The nanobody in this tutorial covers a patch of strands and loops on a cupin type-2 domain-containing protein from Pseudomonadota, a surface that mixes aromatic rings, prolines, histidines and acidic side chains.

Target: MRSINISEKLALFSSHWDPHVVSDYNDNDVMVVKFKGEYPFHKHETTDDFFYVLEGEMIMDIEGKPSQVVKAGELFVVPKGVVHRPRAETEVKVLLIEPKGEPNSGDSDREPAPKPRI

Starting nanobody: QVQLQESGGGTVQPGGSLKLSCSAAPENSLRGYNRGWFRQAPGQEREFVAGILNFKGGTYYADSVKGRFTISRDNAMNAVYLQMNSVKAEDTAVYYCAAARSPGGLESESNYDYWGQGTQVTVSS

The two are predicted to dock like this:
Amino acid sequence: MRSINISEKLALFSSHWDPHVVSDYNDNDVMVVKFKGEYPFHKHETTDDFFYVLEGEMIMDIEGKPSQVVKAGELFVVPKGVVHRPRAETEVKVLLIEPKGEPNSGDSDREPAPKPRI
Amino acid sequence: QVQLQESGGGTVQPGGSLKLSCSAAPENSLRGYNRGWFRQAPGQEREFVAGILNFKGGTYYADSVKGRFTISRDNAMNAVYLQMNSVKAEDTAVYYCAAARSPGGLESESNYDYWGQGTQVTVSS
């Protein structure tokens, strides 16, 4: 096992909204992502949303509440069921932790498509 | 030679159901992309039907299909589906699958990078 240099991993891609898995942690993926602009408002019924800002600033819009600015070195966890969207006016780099394989709606038992692993 | 391919089109009676499929080739192509369904009736502009986001998930529907159509994703098969229930004559169209990297503007066809060739759905008695 070796330490993972996040800056080196971030340098391997330039695409936005494209999370890349850098490590496993229990039943979760540890990922990094870059983005600029706005994601649509959404919610997750069964999971919290974890965001740790590595570089830049993220703005978290939360339905019915004031937006939150999340600066480099800060984290923000959106509880399950809360309608929200992340956005950034300039490119932000974010670390994510998400559970592996959530059940899809309907009659599918298949795992979510894997994110790129670097 | 990345391709999206629709299947499952055909003729269905009003009030009936039909399930469309969209797969990407070669295997594992476009897995990081958002997927959408559009449709075009004769003499009409192509219009948004439904979309499903990759990054944080989420499903989105045109008002004309809400409550009747369901978009879903089978990540193991790298496929996206459109379940069409309670179909109406107005649903007759060629249905296109499309893929976009960016989550913004899912309802705008200009934001999509890849398109399928289309599959015909005909709602008739």
């Amino acid at each position: 096992m070796r330490s993972i240099n996040i800056s080196e991993k971030l340098a391997l891609f330039s695409s936005h909204w494209d999370p890349h898995v850098v490590s496993d942690y229990n039943d979760n993926d540890v990922m990094v992502v870059k983005f600029k602009g706005e994601y649509p408002f959404h919610k997750h019924e069964t999971t919290d949303d974890f965001f740790y800002v590595l570089e830049g600033e993220m703005i978290m819009d939360i339905e019915g509440k004031p937006s939150q600015v999340v600066k480099a070195g800060e984290l923000f966890v959106v509880p399950k069921g809360v309608v929200h969207r992340p956005r950034a006016e300039t490119e932000v780099k974010v670390l994510l932790i998400e559970p592996k394989g959530e059940p899809n709606s309907g009659d599918s038992d298949r795992e979510p498509a894997p994110k790129p692993r670097i | 030679q990345v391709q999206l391919q629709e299947s499952g089109g055909g003729t269905v009676q009003p009030g009936g159901s039909l399930k469309l499929s969209c797969s990407a080739a070669p295997e594992n192509s476009l897995r990081g992309y958002n997927r959408g369904w559009f449709r075009q009736a004769p003499g009409q502009e192509r219009e948004f039907v439904a979309g499903i986001l990759n990054f944080k998930g989420g499903t989105y529907y045109a008002d004309s299909v809400k409550g009747r159509f369901t978009i879903s994703r089978d990540n193991a098969m790298n496929a996206v589906y459109l379940q069409m229930n309670s179909v109406k004559a107005e649903d007759t169209a060629v249905y296109y699958c499309a893929a976009a990297r960016s989550p913004g503007g899912l309802e705008s066809e200009s934001n999509y990078d890849y398109w399928g060739q289309g599959t015909q759905v005909t709602v008739s008695s």

Every structure and binding verdict here comes from computation, not experiment. Residues are numbered sequentially along each chain, not by an antibody scheme, and belong to the nanobody unless marked as the target's. Each candidate is compared with the parent, the best design so far, and its mutations carry forward only if it becomes the new parent.

## Candidate 1

Q: K56 in CDR2 forms salt bridges with target D49 and E98, packs against target Y39, H42, D49 and F51, and hydrogen-bonds to target Y39 through its backbone. S102 in CDR3 has no steady contact. What does K56R/S102T do?

A: It comes out behind in the prediction, with no reliable pose. Arginine keeps the charge, but its broader tip may fit poorly here.

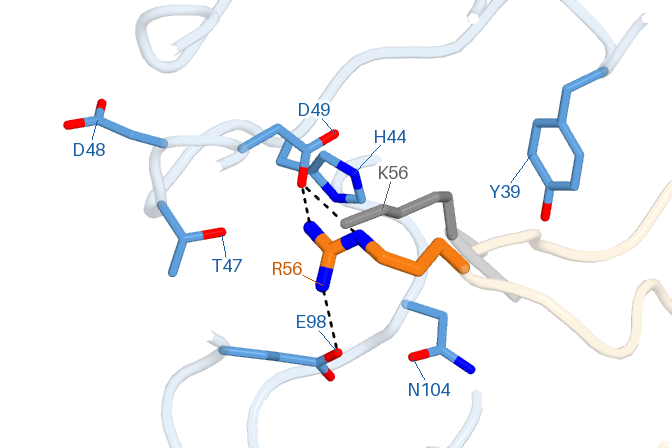
K56R near target Y39, D49 and E98, with the old side chain gray, the new one orange and target residues blue. Here and below, any dashes link polar atoms that lie close in one sampled model; a bond that most other predictions lack is treated as absent in the text.

## Candidate 2

Q: G32 in CDR1, G58 in CDR2 and S102 all lack steady contacts. How does G32S/G58I/S102E fare?

A: It is predicted to strengthen binding and becomes the parent. S32 meets target D18, I58 packs against target Y39 and H42, and E102 grazes target W17 and K36. The pose shifts, and the backbone hydrogen bond to target Y39 passes from K56 to F55. Filling space beside the glycines plausibly helps, though no mutation is isolated.

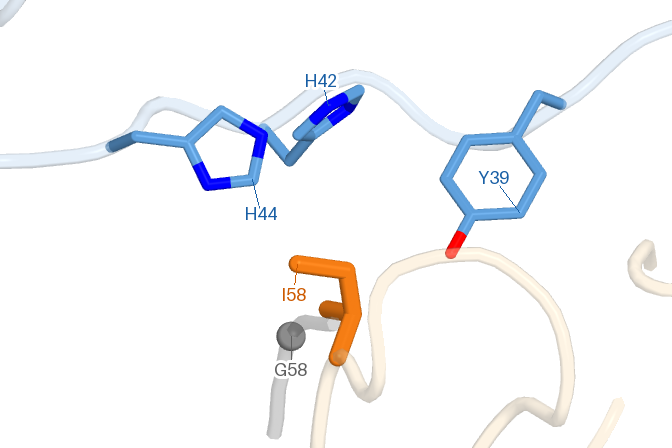
G58I beside target Y39, H42 and H44.

## Candidate 3

Q: K56 now touches target Y39 and H44 and still pairs with target D49 and E98, while P103 in CDR3 rests on target W17 and Y39. What about K56H/P103H?

A: This is a far poorer predicted binder, with no dependable placement. Histidine is shorter than lysine and mostly neutral, so it probably cannot sustain the salt bridges.

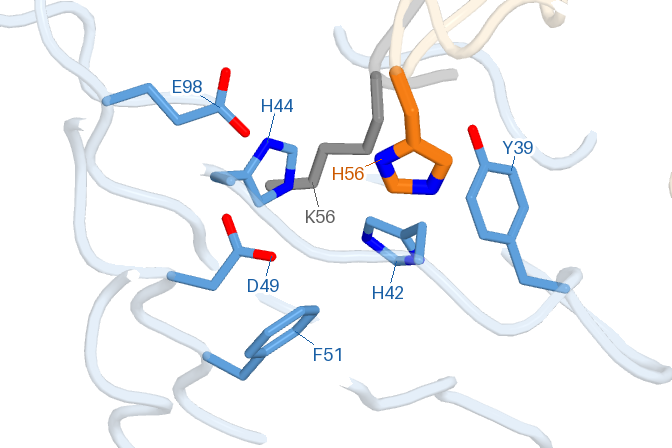
K56H laid onto the parent's pose, near target H44, D49 and E98.

## Candidate 4

Q: S32 touches target D18, I58 touches target Y39 and H42, and G105 in CDR3 has no steady partner. What follows from S32G/I58G/G105D?

A: It falls far behind in the prediction, and no convincing pose emerges. Restoring the glycines removes two contacting side chains, a likelier cause than the new aspartate.

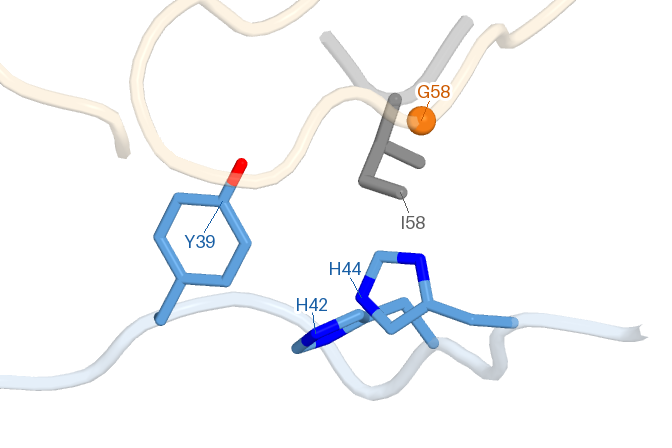
I58G beside target Y39, H42 and H44.

## Candidate 5

Q: F55 in CDR2 sits among target W17, P19, Y39 and L96, and its neighbour G57 brushes target Y39. How does F55L/G57A compare?

A: Predicted binding weakens sharply, and the pose becomes uncertain. Leucine may underfill this hydrophobic pocket, while alanine could restrict the loop's backbone.

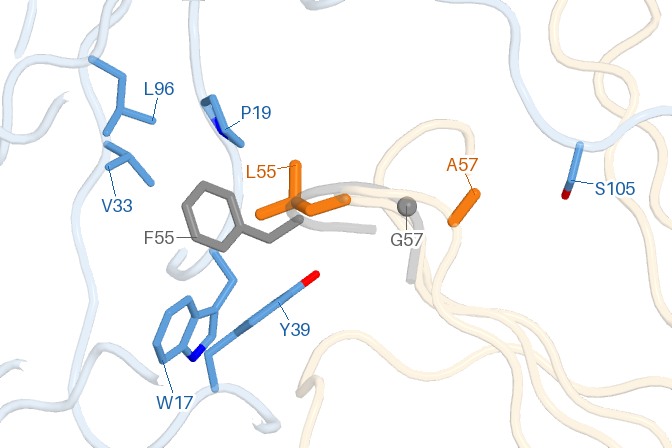
F55L and G57A with target W17, P19, V33, Y39 and L96.

## Candidate 6

Q: F55 occupies that pocket, E102 grazes target W17 and K36, and P103 lies on target W17 and Y39. What does F55W/E102R/P103I bring?

A: A poorer predicted binder, in a shifted pose. W55 keeps the pocket contacts, reaches target V33 and hydrogen-bonds to target E98. I103 touches what proline did, and R102 finds no steady partner. The contacts do not explain the decline.

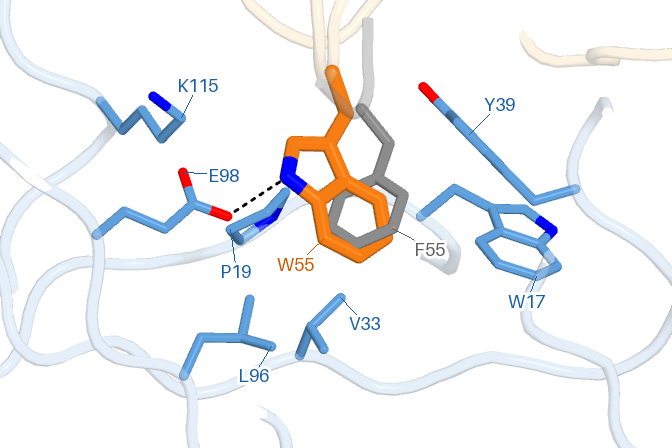
F55W among target W17, P19, V33, Y39, L96 and E98.

## Candidate 7

Q: L53 in CDR2 packs against target Y39 and P40, I58 against target Y39 and H42, and G104 in CDR3 skims target E38. Where does L53Y/I58V/G104I land?

A: Far behind in the prediction, without a trustworthy pose. Valine may cover target Y39 less well, or isoleucine may crowd the space at 104.

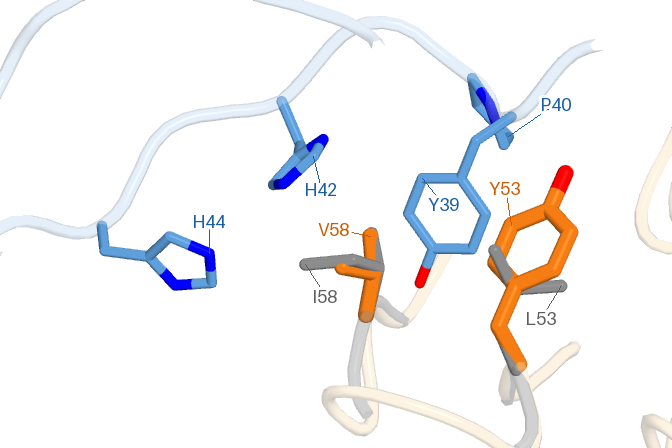
I58V and L53Y laid onto the parent's pose, near target Y39, P40 and H42.

## Candidate 8

Q: F55 and I58 both touch target Y39, and I58 also meets target H42. What happens with F55L/I58R?

A: The pair is predicted to weaken binding greatly, leaving no settled pose. Losing an aromatic ring and charging a hydrophobic position could each disturb the packing.

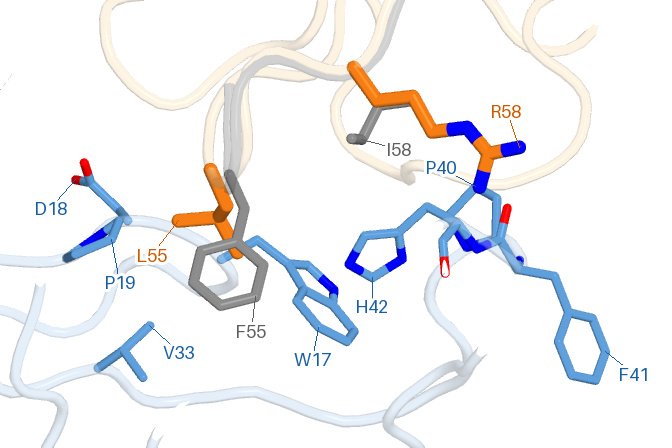
F55L and I58R laid onto the parent's pose, near target W17, P19, P40 and H42.

## Candidate 9

Q: S108 in CDR3 makes no steady contact with the target. What does S108K do?

A: It comes out ahead in the prediction and becomes the parent. K108 has no steady contact either, so any benefit is presumably indirect, through loop shape or overall charge.

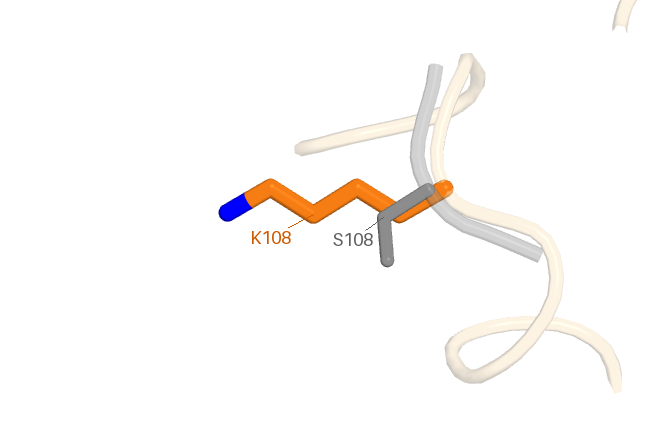
S108K, with no target residue close enough to draw.

## Candidate 10

Q: F55 still packs against target W17, P19, Y39 and L96. What is the effect of F55V alone?

A: A far poorer predicted binder results, with no reliable pose. This single mutation isolates position 55: valine is hydrophobic, but probably too short to span the pocket.

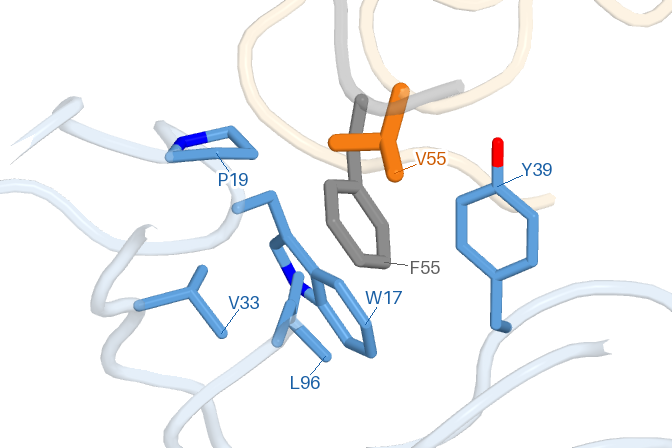
F55V with target W17, P19, V33, Y39 and L96.

## Candidate 11

Q: K56 pairs with target D49 and E98, and P103 contacts target W17 and Y39. How does K56F/P103L perform?

A: It comes out far behind in the prediction and cannot be placed with confidence. Phenylalanine cannot form salt bridges, which likely leaves the two acids without a partner, though P103L may contribute.

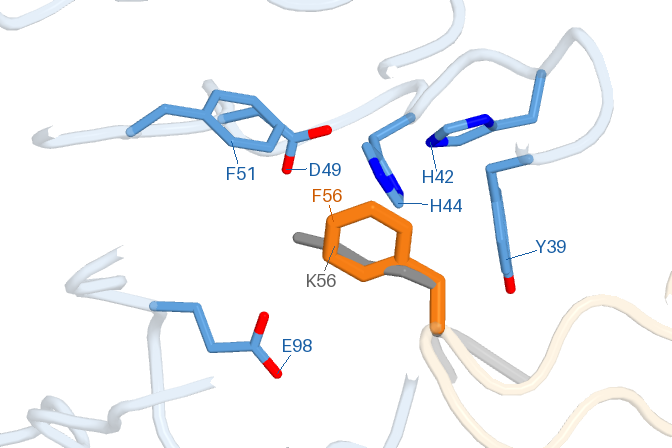
K56F near target Y39, H44, D49 and E98.

## Candidate 12

Q: N54 in CDR2 hydrogen-bonds to target D18 and the backbone of target W17, while G104 skims target E38. What comes of N54S/G104N?

A: Predicted binding drops steeply, with no clear pose. Serine may be too short to make both bonds, and position 104 may have little room for a side chain.

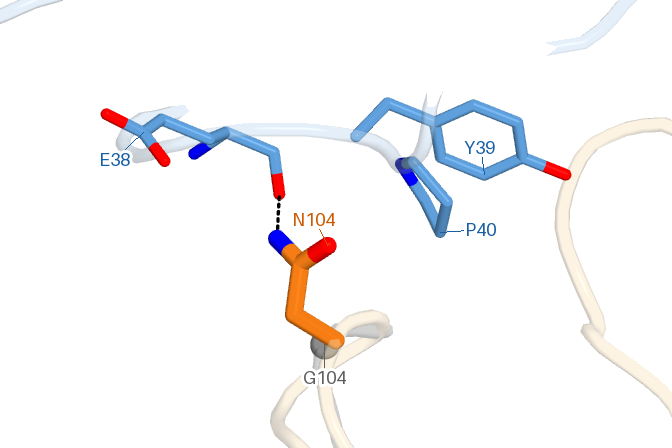
G104N near target E38, Y39 and P40.

## Candidate 13

Q: S32 touches target D18, Y60 in CDR2 rests on target P40, and F55 fills its pocket while its backbone bonds to target Y39. What about S32N/F55P/Y60N?

A: The trio is a much poorer predicted binder and lacks a credible pose. Proline removes both the aromatic ring and the backbone NH at 55, a likely cause.

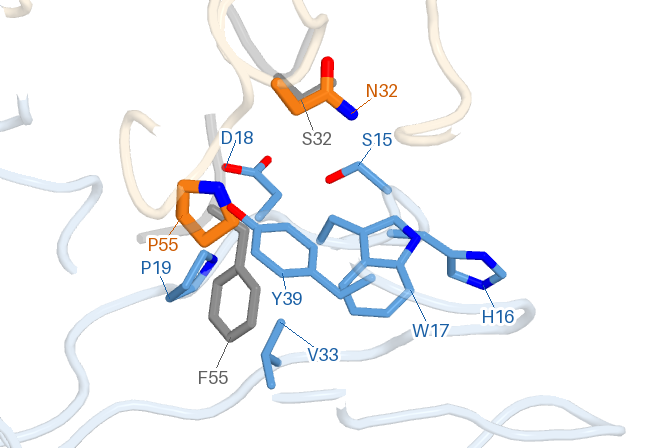
F55P and S32N near target W17, D18, P19 and Y39.

## Candidate 14

Q: G57 lightly touches target Y39, and E102 lightly touches target W17 and K36. How does G57D/E102I turn out?

A: It is predicted to weaken binding. D57 gains a salt bridge to target K115, but I102 has no steady contact and Y60 leaves target P40. The backbone bond to target Y39 returns from F55 to K56, so the new charge pair may come at the cost of CDR2's fit.

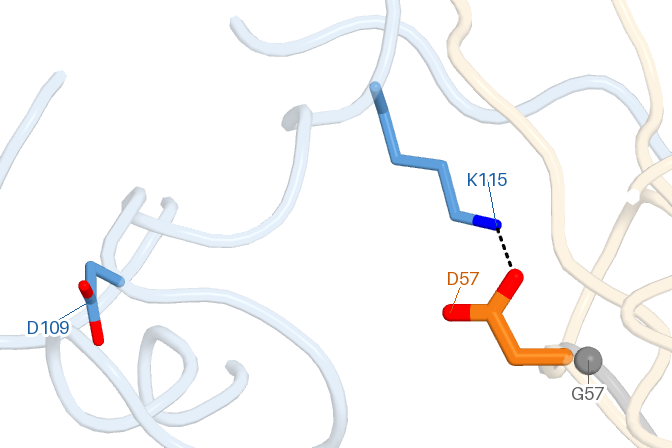
G57D with target D109 and K115.

## Candidate 15

Q: S32 meets target D18, F55 the hydrophobic pocket, and Y60 target P40. What does S32Y/F55N/Y60F give?

A: The prediction puts it far behind, with its placement unresolved. Small, polar asparagine seems ill suited to the pocket, and tyrosine could crowd target D18.

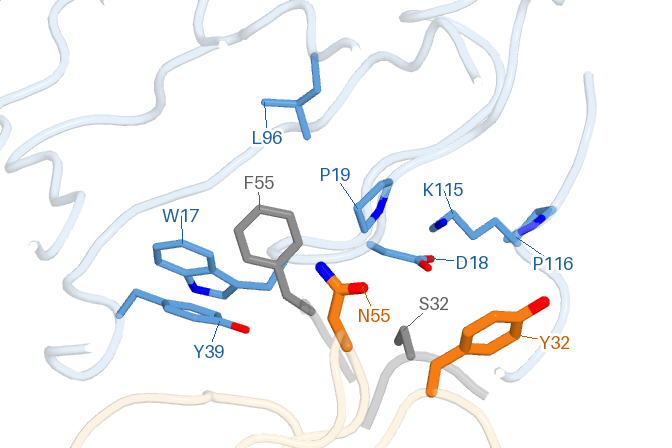
F55N and S32Y near target W17, D18, P19, Y39 and L96.

## Candidate 16

Q: N28 and Y33 in CDR1 have no steady contacts, while L53 packs against target Y39 and P40. How does N28D/Y33W/L53Y fare?

A: It is a poorer predicted binder. Y53 keeps leucine's partners, and D28 and W33 gain none. The pose shifts: Y60 gains a hydrogen bond to the backbone of target F41, but R31 loses its salt bridge to target D18 and its contact with target P116, perhaps the greater cost.

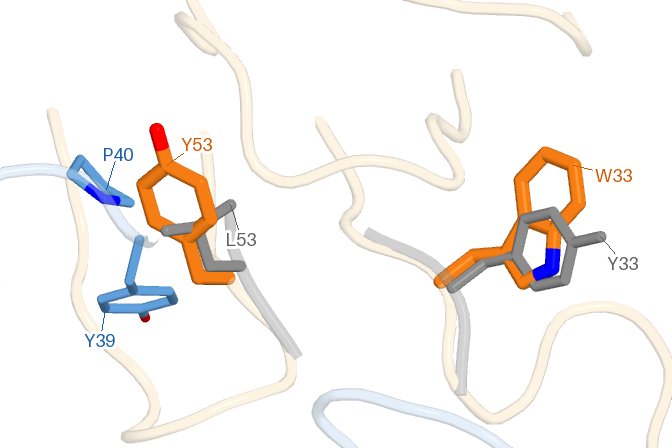
L53Y and Y33W with target Y39 and P40.

## Candidate 17

Q: Y60 lies against target P40, and G105 has no steady partner. What does Y60M/G105D do?

A: It is predicted to strengthen binding and becomes the parent. Neither new residue makes a steady contact, but the pose shifts and K56 adds packing against target E98. Better seating of that lysine may explain the gain, which cannot be assigned to either mutation.

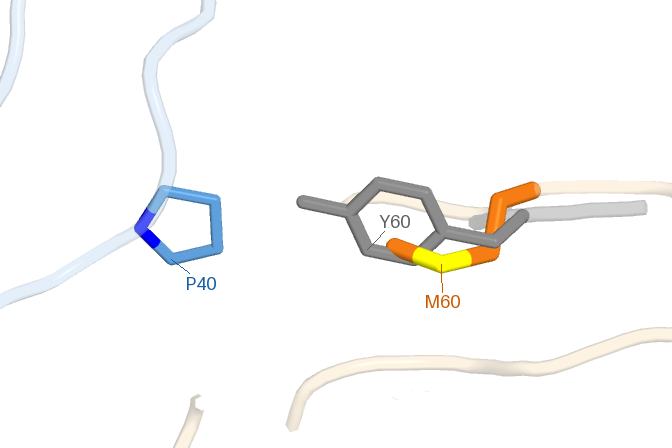
Y60M near target P40.

## What the predictions favor

Candidate 17 is the best design overall, carrying G32S/G58I/Y60M/S102E/G105D/S108K. It comes out far ahead of the start in the prediction, and its modelled interface is moderately confident.

Final nanobody: QVQLQESGGGTVQPGGSLKLSCSAAPENSLRSYNRGWFRQAPGQEREFVAGILNFKGITMYADSVKGRFTISRDNAMNAVYLQMNSVKAEDTAVYYCAAAREPGDLEKESNYDYWGQGTQVTVSS

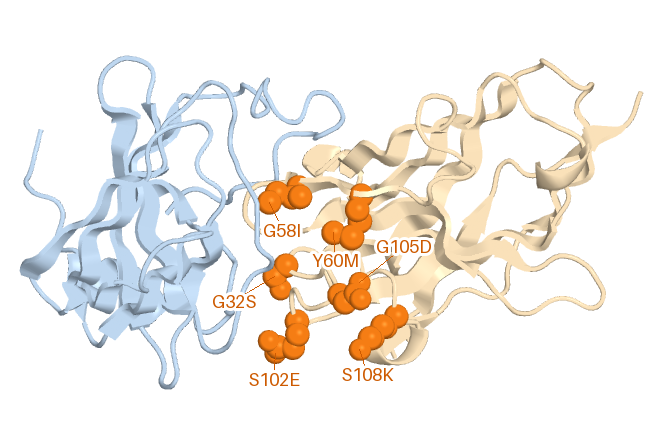
The final complex, with the target pale blue, the nanobody pale orange and side chains that differ from the start as orange spheres.

CDR2 carries most of this interface. The predictions favor phenylalanine at 55, among target W17, P19, V33, Y39 and L96, and lysine at 56, reaching target D49 and E98. Hydrophobic L53, I58 and P103 gather around target Y39. Target D18 takes polar partners: a salt bridge from R31, a hydrogen bond from N54 and contact from a small S32.

The predictions argue against smaller or polar residues at 55, any tested replacement for K56, and trimming I58. They also favor keeping G57 and G104, although only position 55 among these is tested alone. An extra hydrogen bond or salt bridge does not guarantee better predicted binding, and gains can come from positions with no steady target contact.